The site on this target, 2-amino-4-hydroxy-6-hydroxymethyldihydropteridine diphosphokinase from Actinomycetes, poses a problem of mixed chemistry. A strand and its neighbouring helices and loops place backbone polar groups, charged side chains and nonpolar patches close together, and a binder has to compensate for the water it displaces from any polar group it covers.

Target sequence: MHAVLALGANVGHRAATLRAAVDALTATDGITVDAVSTFVESAPVGAVPDQPDFLNAVALVTTTLGPHELLAAAHAVEAALGLDRSTKVPDGPRPIDVDVVAYGDVELDEDGLVLPHPRAHERAFVLGPWLELDPHARLPQGPVADLLARVAP

Starting minibinder, 79 residues: MSAKERIEKALESFERQMKFKGSPTLEDVFDANSKKILSQVLSEEGKAYYRKRVLELFAKVKEERLKAIKEMILKRIDQ

Folding the sequences together gives this model.
């Protein structure tokens, strides 16, 4: 199954943290990393003031894990790299974020997992790096190229 | 899945990755994926097939970064 992961970091040595997240993903049984985008800088979103800018990337993966198992693996990478989810503030500073953006063409809305990610269609820091890797990428809301043009004119 | 099938799937991944020459993690991803497939093809026949397919995949590569990745992969096979 092909899947799309979004990576982000906005504290510490962001580039080293993203590289470490990629390494941890490649070391995970049931995950093969097929491609990783360039790293792009983005402003933090939401209400938490005075956060540093994020460094973001997208990874295309092939996985034998189911959707919930892939999310659990993503959270395990976050924990290994110092994310304490008990102190996580929505849209706040993070040493590392690993999100599941898409899992094939699966649409899911279950406790703890919404696929595709419900805000991916409005996030240039997801859409841009994803389009870099797959010019034909799509979401239910439309082609990623069209969505990116709308949110990052 | 046979050793040949595992090797062919790994080479499909390598071919996709070769397209993303701007990626800061390209060497790391190639290194990790080459180690993973090598751990799955333990026979000398499997290693010989993998080596042959790597040479074929990289045969016309001119970019120095990808040539270095090729040599890294071959070195691991020959260990």
């Amino acid at each position: 199954m092909h899947a799309v992961l979004a990576l982000g970091a906005n504290v510490g040595h962001r580039a080293a943290t993203l590289r470490a997240a990629v390494d941890a993903l490649t070391a995970t049984d049931g995950i093969t990393v097929d491609a990783v985008s360039t790293f792009v800088e983005s402003a933090p979103v939401g209400a938490v003031p005075d956060q540093p800018d994020f460094l973001n990337a997208v990874a295309l993966v092939t996985t034998t894990l189911g959707p919930h198992e892939l999310l659990a693996a993503a959270h395990a990478v976050e924990a290994a790299l110092g994310l304490d989810r008990s102190t996580k503030v929505p849209d706040g500073p993070r040493p590392i974020d690993v999100d599941v953006v898409a899992y094939g063409d699966v649409e899911l809305d279950e406790d703890g997992l919404v696929l595709p990610h419900p805000r991916a269609h409005e996030r240039a820091f997801v859409l841009g790096p994803w389009l870099e890797l797959d010019p034909h990428a799509r979401l239910p809301q439309g082609p990623v190229a069209d969505l990116l043009a709308r949110v990052a004119p | 899945m046979s050793a040949k099938e595992r090797i062919e799937k790994a080479l499909e991944s390598f071919e996709r990755q070769m397209k993303f020459k701007g990626s800061p993690t390209l060497e790391d991803v190639f290194d990790a994926n080459s180690k993973k497939i090598l751990s799955q093809v333990l026979s000398e026949e499997g290693k010989a097939y993998y080596r042959k397919r790597v040479l074929e995949l990289f045969a016309k590569v001119k970019e120095e970064r990808l040539k270095a990745i090729k040599e890294m992969i071959l070195k691991r096979i020959d260990q």

All structures here are predicted, and every change in binding is a computational model's assessment of them rather than a measurement.

The starting binder engages through two helices and the loop between them. On its first helix, Ser13 and Arg16 meet target Asp34, while Phe20 rests on target Ala35 and Leu133. The loop reaches target Arg19, Val22, Val36 and Phe39. On the second helix, Asp28 pairs with target Arg19, and Asn33 and Lys36 hydrogen-bond to the target's backbone. This design is the current lead, and each candidate is built on and compared with the lead of the moment.

Gly22→Glu, in the binder's loop, is expected to hurt. The glycine only grazes target Thr38, and with glutamate the binder cannot be placed reliably. The loop may need glycine's flexibility, or the acidic surface may repel the new charge. Gly22 stays.

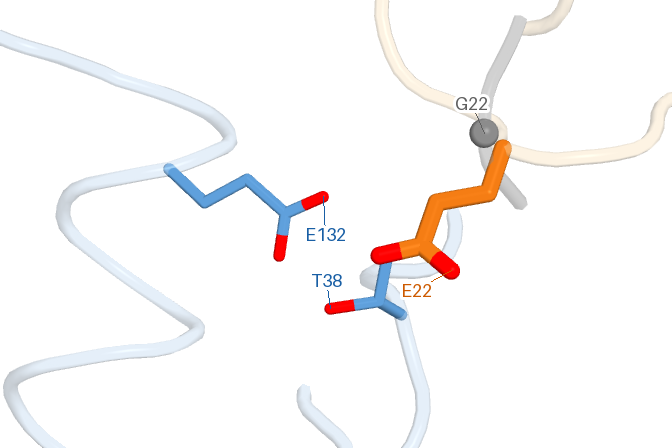
Gly22→Glu laid onto the earlier pose near target Thr38 and Glu132, with the old side chain gray, the new one orange and target residues blue. Each close-up shows one of several predicted models, with close polar atoms joined by dashes; only those that persist from model to model count as bonds in the text.

Arg16→Glu, on the first helix, scores level with the current lead and is not adopted. A salt bridge to target Asp34 gives way to neighbouring like charges, though the glutamate packs against target His2 and Asp34. The binder shifts and its Phe20 gains contact with target Asp34 and Leu60, which may offset the poorer electrostatics.

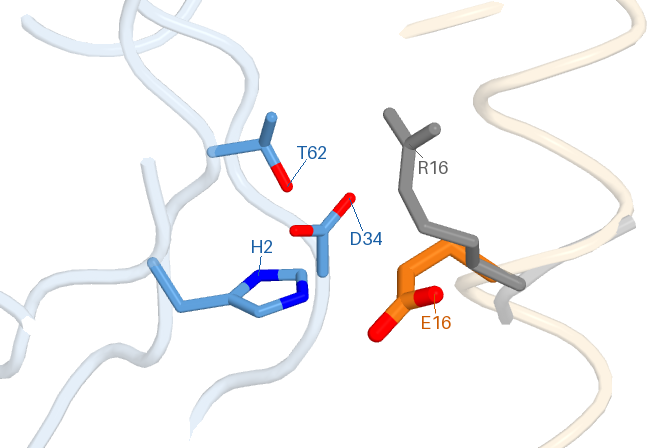
Arg16→Glu near target His2, Asp34 and Thr62, with the old binder laid onto the new pose.

For Thr25→Asn in the loop, the predicted effect is large and positive. Threonine lies against target Arg19, Val22 and Phe39, whereas asparagine lies against target Val36 and hydrogen-bonds to the backbone of Ser37. Binder Arg16 also gains a hydrogen bond to target Thr62. An amide is a natural partner for exposed backbone, and it plausibly fastens the loop at the end of the strand. This candidate becomes the current lead.

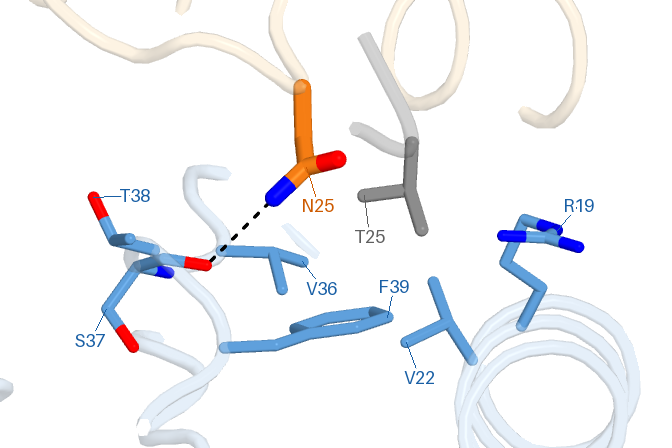
Thr25→Asn among target Arg19, Val22, Val36, Ser37 and Phe39.

Combining Val29→Leu, Asn33→Glu and Lys36→Leu on the second helix scores far below the current lead. In the lead, Val29 covers target Asp34, Ala35 and Val36, Asn33 bonds to the backbone of target Val33, and Lys36 to that of target Thr26 and Ile31. The candidate has no dependable placement. Losing the hydrogen-bond donors is a likely cause, but the substitutions cannot be judged separately here, and all are dropped.

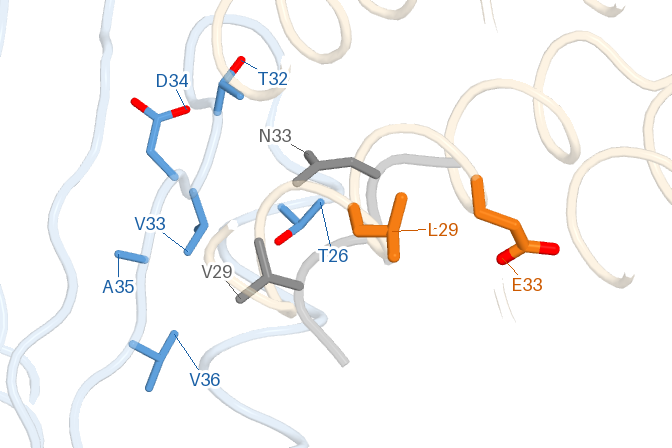
Val29→Leu and Asn33→Glu laid onto the earlier pose, beside target Thr26 and Thr32 through Val36.

Asp28→Phe, also on the second helix, is expected to help greatly. In the current lead the aspartate has only marginal contact with target Arg19. The phenylalanine spreads across target Arg19, Val22 and Asp23, probably burying the valine and the carbon portions of its charged neighbours. Phe28 is carried forward.

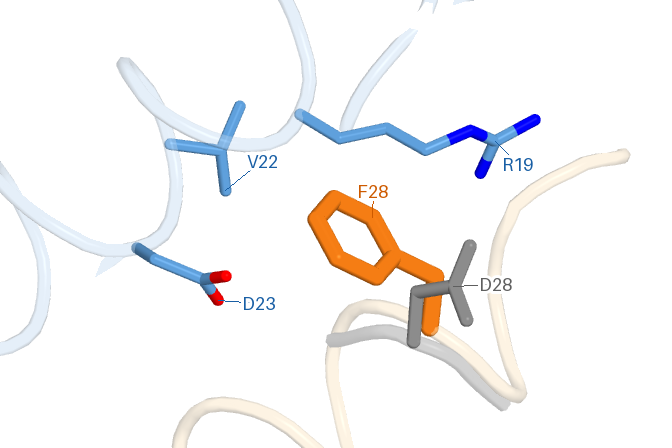
Asp28→Phe beside target Arg19, Val22 and Asp23.

A candidate with Ile7→Val, Lys9→Glu and Ser23→Asn is superior by the score. Binder positions 7 and 9, on the first helix, make no lasting target contact before or after. In the loop, Asn23 keeps serine's hydrogen bond to the backbone of target Val36 and adds one to Glu132, while binder Phe20 gains contact with target Leu133. The longer amide is an appealing explanation, though it is not tested alone. All three substitutions enter the lead.

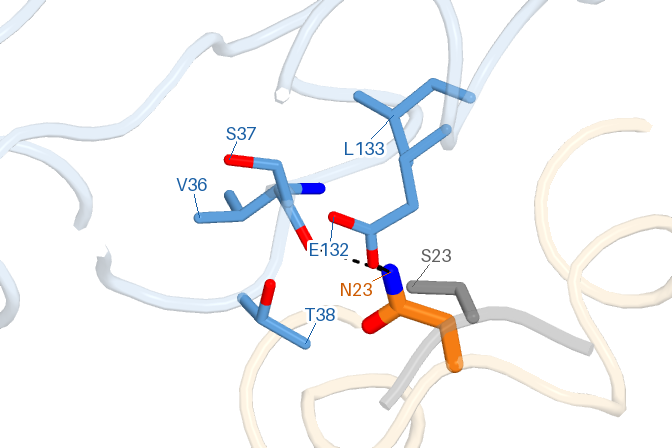
Ser23→Asn with target Val36, Ser37, Thr38, Glu132 and Leu133.

With Leu42→Lys, the design is expected to be a much weaker binder. Neither residue at this loop position engages the target, yet binder Phe20 loses target Leu133 and binder Asn23 loses target Glu132. The leucine may support the binder's own fold in a way a charged side chain cannot, and it is retained.

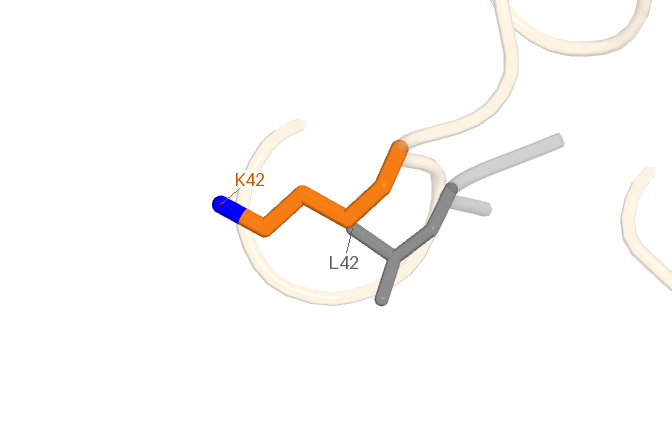
Leu42→Lys, with no target residue near enough to draw.

Asp31→Glu, on the second helix, scores below the current lead and is set aside. Neither acid holds a target contact, although the same links to target Leu133 and Glu132 disappear. The contacts do not reveal why a longer side chain here should disturb them.

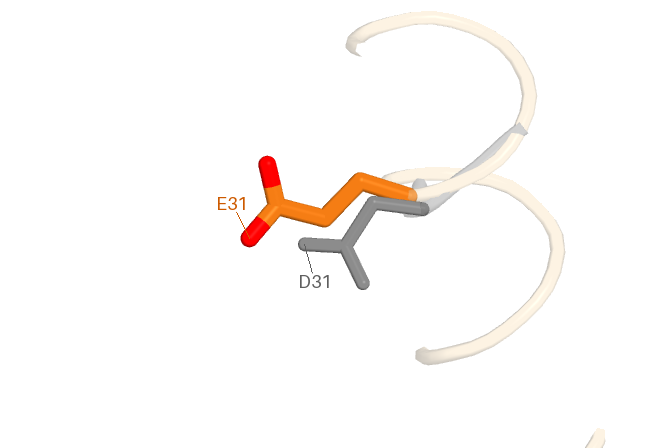
Asp31→Glu, with no target residue within drawing range.

The predicted effect of Asn33→Glu alone is negative. The hydrogen bond to the backbone of target Val33 is lost, and glutamate merely brushes target Thr26 and Thr32. A carboxylate cannot donate a hydrogen bond as an amide does, which may be part of the reason. New contacts from the first helix to target Thr32 and Val33 do not make up the difference, so Asn33 stays.

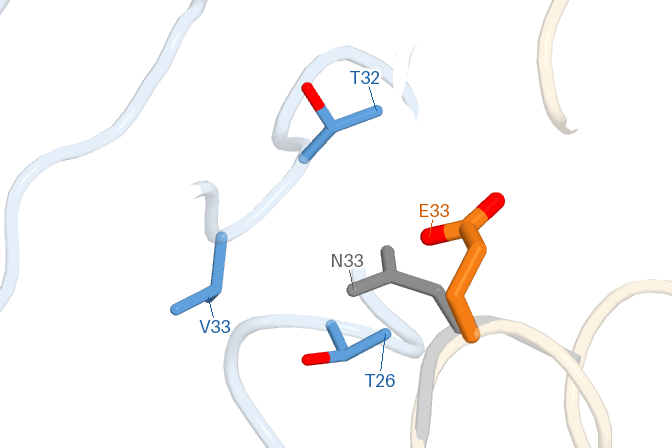
Asn33→Glu beside target Thr26, Thr32 and Val33.

Together, Ser13→Gly on the first helix and Lys21→Val in the loop are expected to help. Position 13 remains at the fringe of target Thr32 and Asp34, and position 21 has no persistent partner in either form. Binder Val29 gains contact with target Asp34, while binder Lys35 loses a salt bridge to target Asp23. These changes do not clearly explain the gain. Both substitutions are kept.

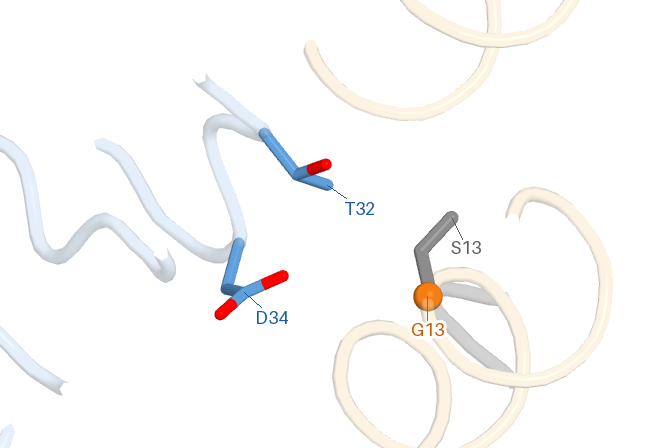
Ser13→Gly near target Thr32 and Asp34.

Gln17→Tyr, on the first helix, is far inferior by the score. Glutamine sits against target Asp34, and tyrosine touches both that residue and Thr32, but binder Asn23 loses its bond to target Glu132. The rigid ring may be too bulky to let the rest of the interface settle. The lead is unchanged.

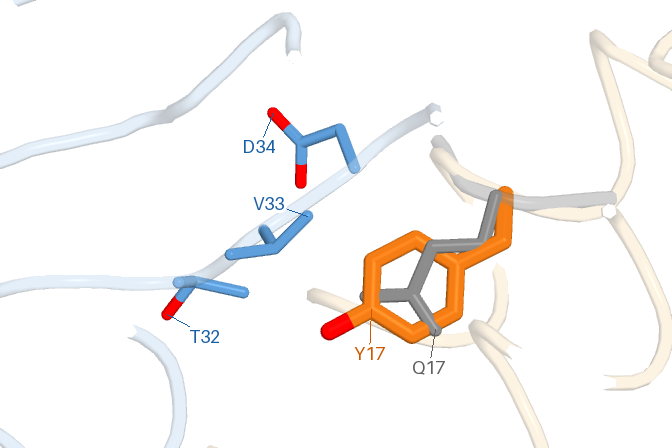
Gln17→Tyr over target Thr32, Val33 and Asp34.

Arg6→Lys, early in the first helix, has an essentially neutral predicted effect. Arginine's salt bridge to target Asp29 disappears and lysine finds no regular partner, suggesting that this peripheral ion pair contributes little. The lead keeps Arg6.

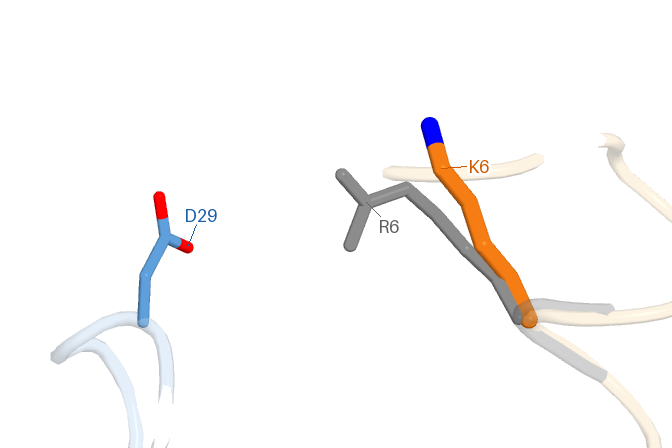
Arg6→Lys near target Asp29.

The reversion Phe28→Asp scores far below the current lead. Aspartate forms a salt bridge with target Arg19 but gives up the ring's packing against Arg19 and Val22. This agrees with the forward substitution and suggests that covering this patch of helix is worth more than matching the arginine's charge. Phe28 remains.

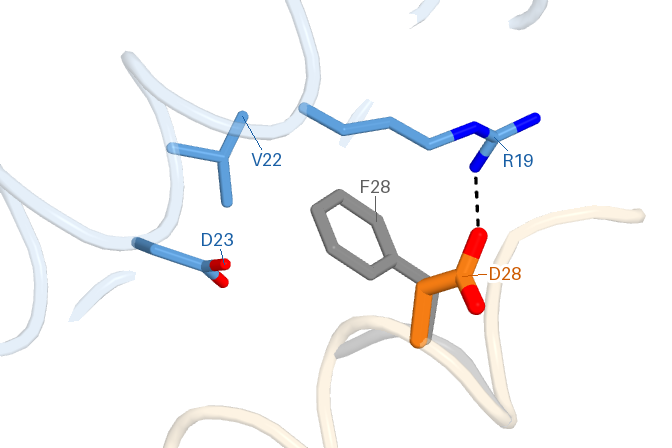
Phe28→Asp beside target Arg19, Val22 and Asp23.

Pairing Val29→Asn with Asn33→Gln is expected to hurt badly. Position 29 retains target Val36 but loses Asp34 and Ala35, and Gln33 misses the backbone bond to target Val33, only skimming Thr26 and Thr32. Since glutamine also carries an amide, length appears to matter for that bond, although the polar replacement for valine may share the blame for the result. Neither is adopted.

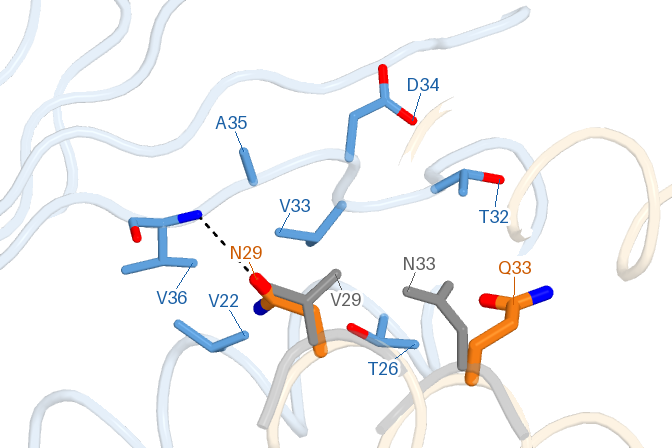
Val29→Asn and Asn33→Gln with target Val22, Thr26 and Thr32 through Val36.

A candidate carrying Pro24→Ala in the loop, with Lys35→Arg and Lys36→Arg on the second helix, is expected to be a much weaker binder. Position 24 loses target Thr38, and position 35 loses a faint contact with target Asp23. Where Lys36 bonds to the backbone of target Thr26, Thr28 and Ile31, Arg36 instead forms a salt bridge with target Asp34, and the binder docks differently. Loss of the lysine anchor is a plausible cause, but it is not isolated. The current lead stands.

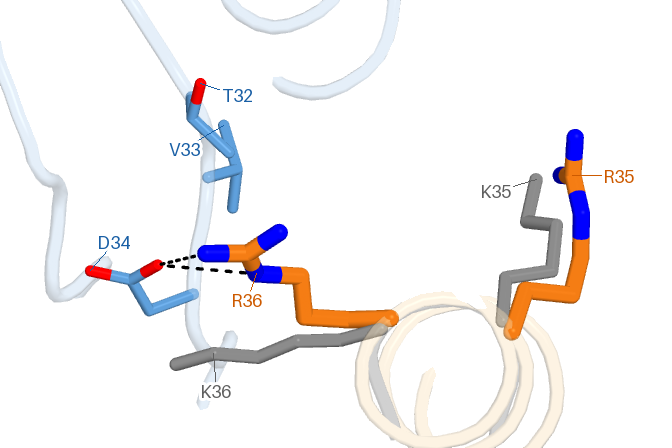
Lys36→Arg and Lys35→Arg with target Thr32, Val33 and Asp34, the old binder laid onto the new pose.

Gln17→Ile is inferior by the score and is not kept. Both side chains lie against target Asp34, which gains contact with binder Phe20 and loses it with binder Val29. That exchange explains little, but alongside the tyrosine result it hints that a flexible polar side chain suits this position.

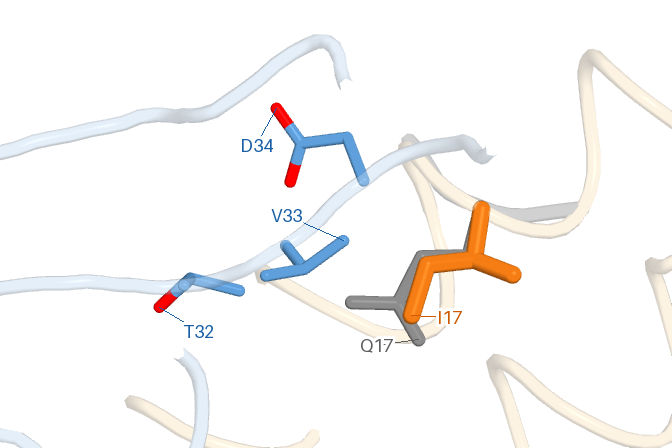
Gln17→Ile over target Thr32, Val33 and Asp34.

For Lys36→Tyr, the predicted effect is strongly negative. The backbone bonds to target Thr26, Thr28 and Ile31 vanish, and tyrosine lies on target Thr32 and Asp34 in a different binding arrangement. Lysine's compact ammonium group probably suits the carbonyls exposed where the target's helix ends, a fit that a phenol cannot copy. Lys36 stays.

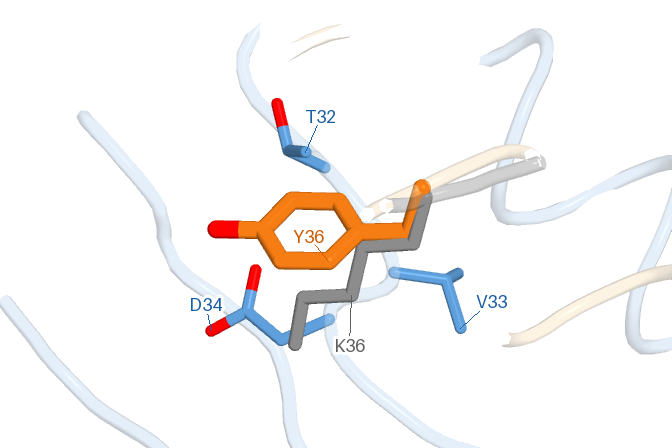
Lys36→Tyr with target Thr32, Val33 and Asp34, the old binder laid onto the new pose.

Asn33→Val scores far below the current lead. Its nonpolar side chain cannot bond to the backbone of target Val33 and makes only glancing contact with target Thr26 and Thr32. Binder Gln17 picks up a bond to that same residue's backbone without rescuing the candidate. As with glutamate and glutamine, the likely fault is the absence of a short hydrogen-bonding amide.

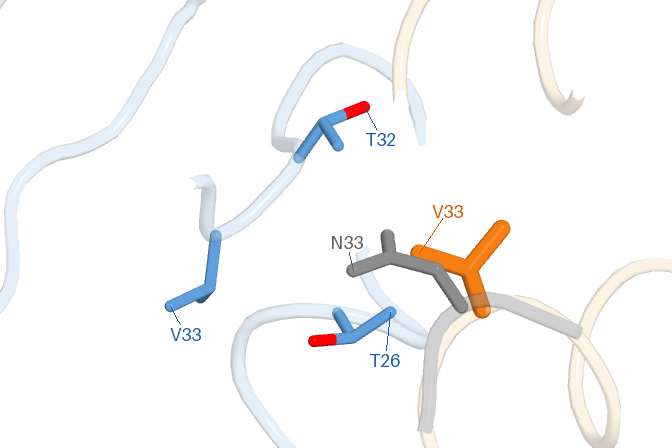
Asn33→Val beside target Thr26, Thr32 and Val33.

The best design overall carries Ile7→Val, Lys9→Glu, Ser13→Gly, Lys21→Val, Ser23→Asn, Thr25→Asn and Asp28→Phe. It scores far above the starting binder, and its interface is predicted with confidence.

Its sequence: MSAKERVEEALEGFERQMKFVGNPNLEFVFDANSKKILSQVLSEEGKAYYRKRVLELFAKVKEERLKAIKEMILKRIDQ

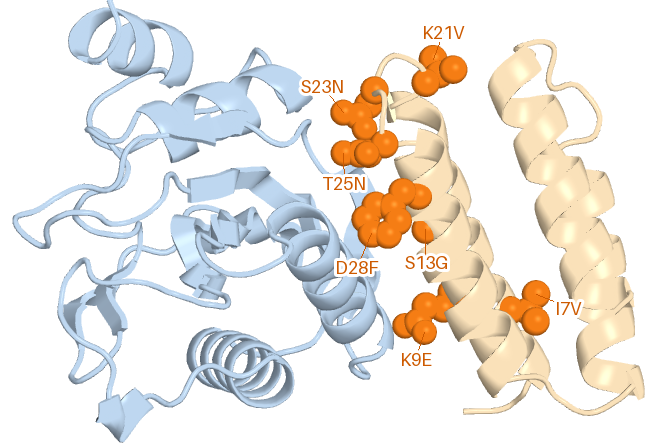
The whole final complex, with the target pale blue, the binder pale orange and side chains that differ from the start as orange spheres.

The predictions favor a binder that satisfies this target's exposed backbone and covers the nonpolar surface on either side. The backbone partners are asparagine at binder position 25 for target Val36 and Ser37, asparagine at 33 for target Val33, and lysine at 36 for target Thr26, Thr28 and Ile31. Binder Asn23, bridging target Val36 and Glu132, fits the pattern on less direct evidence. For packing, the clearest preference is phenylalanine at binder position 28, over target Arg19 and Val22. Binder Val29 on the strand and Phe20 against target Ala35, Leu60 and Leu133 extend the modelled interface, although neither is varied alone.

Salt bridges appear less valuable, since those from binder Arg6 and Arg16 can each be lost with little predicted change. The predictions favor keeping Gly22, Asp31 and Leu42 in the binder despite their scant target contact. They argue against tyrosine or isoleucine in place of binder Gln17, against trading the ring at 28 for an ion pair, and against replacing Asn33 or Lys36, where even close chemical relatives fail to reproduce the modelled backbone hydrogen bonds.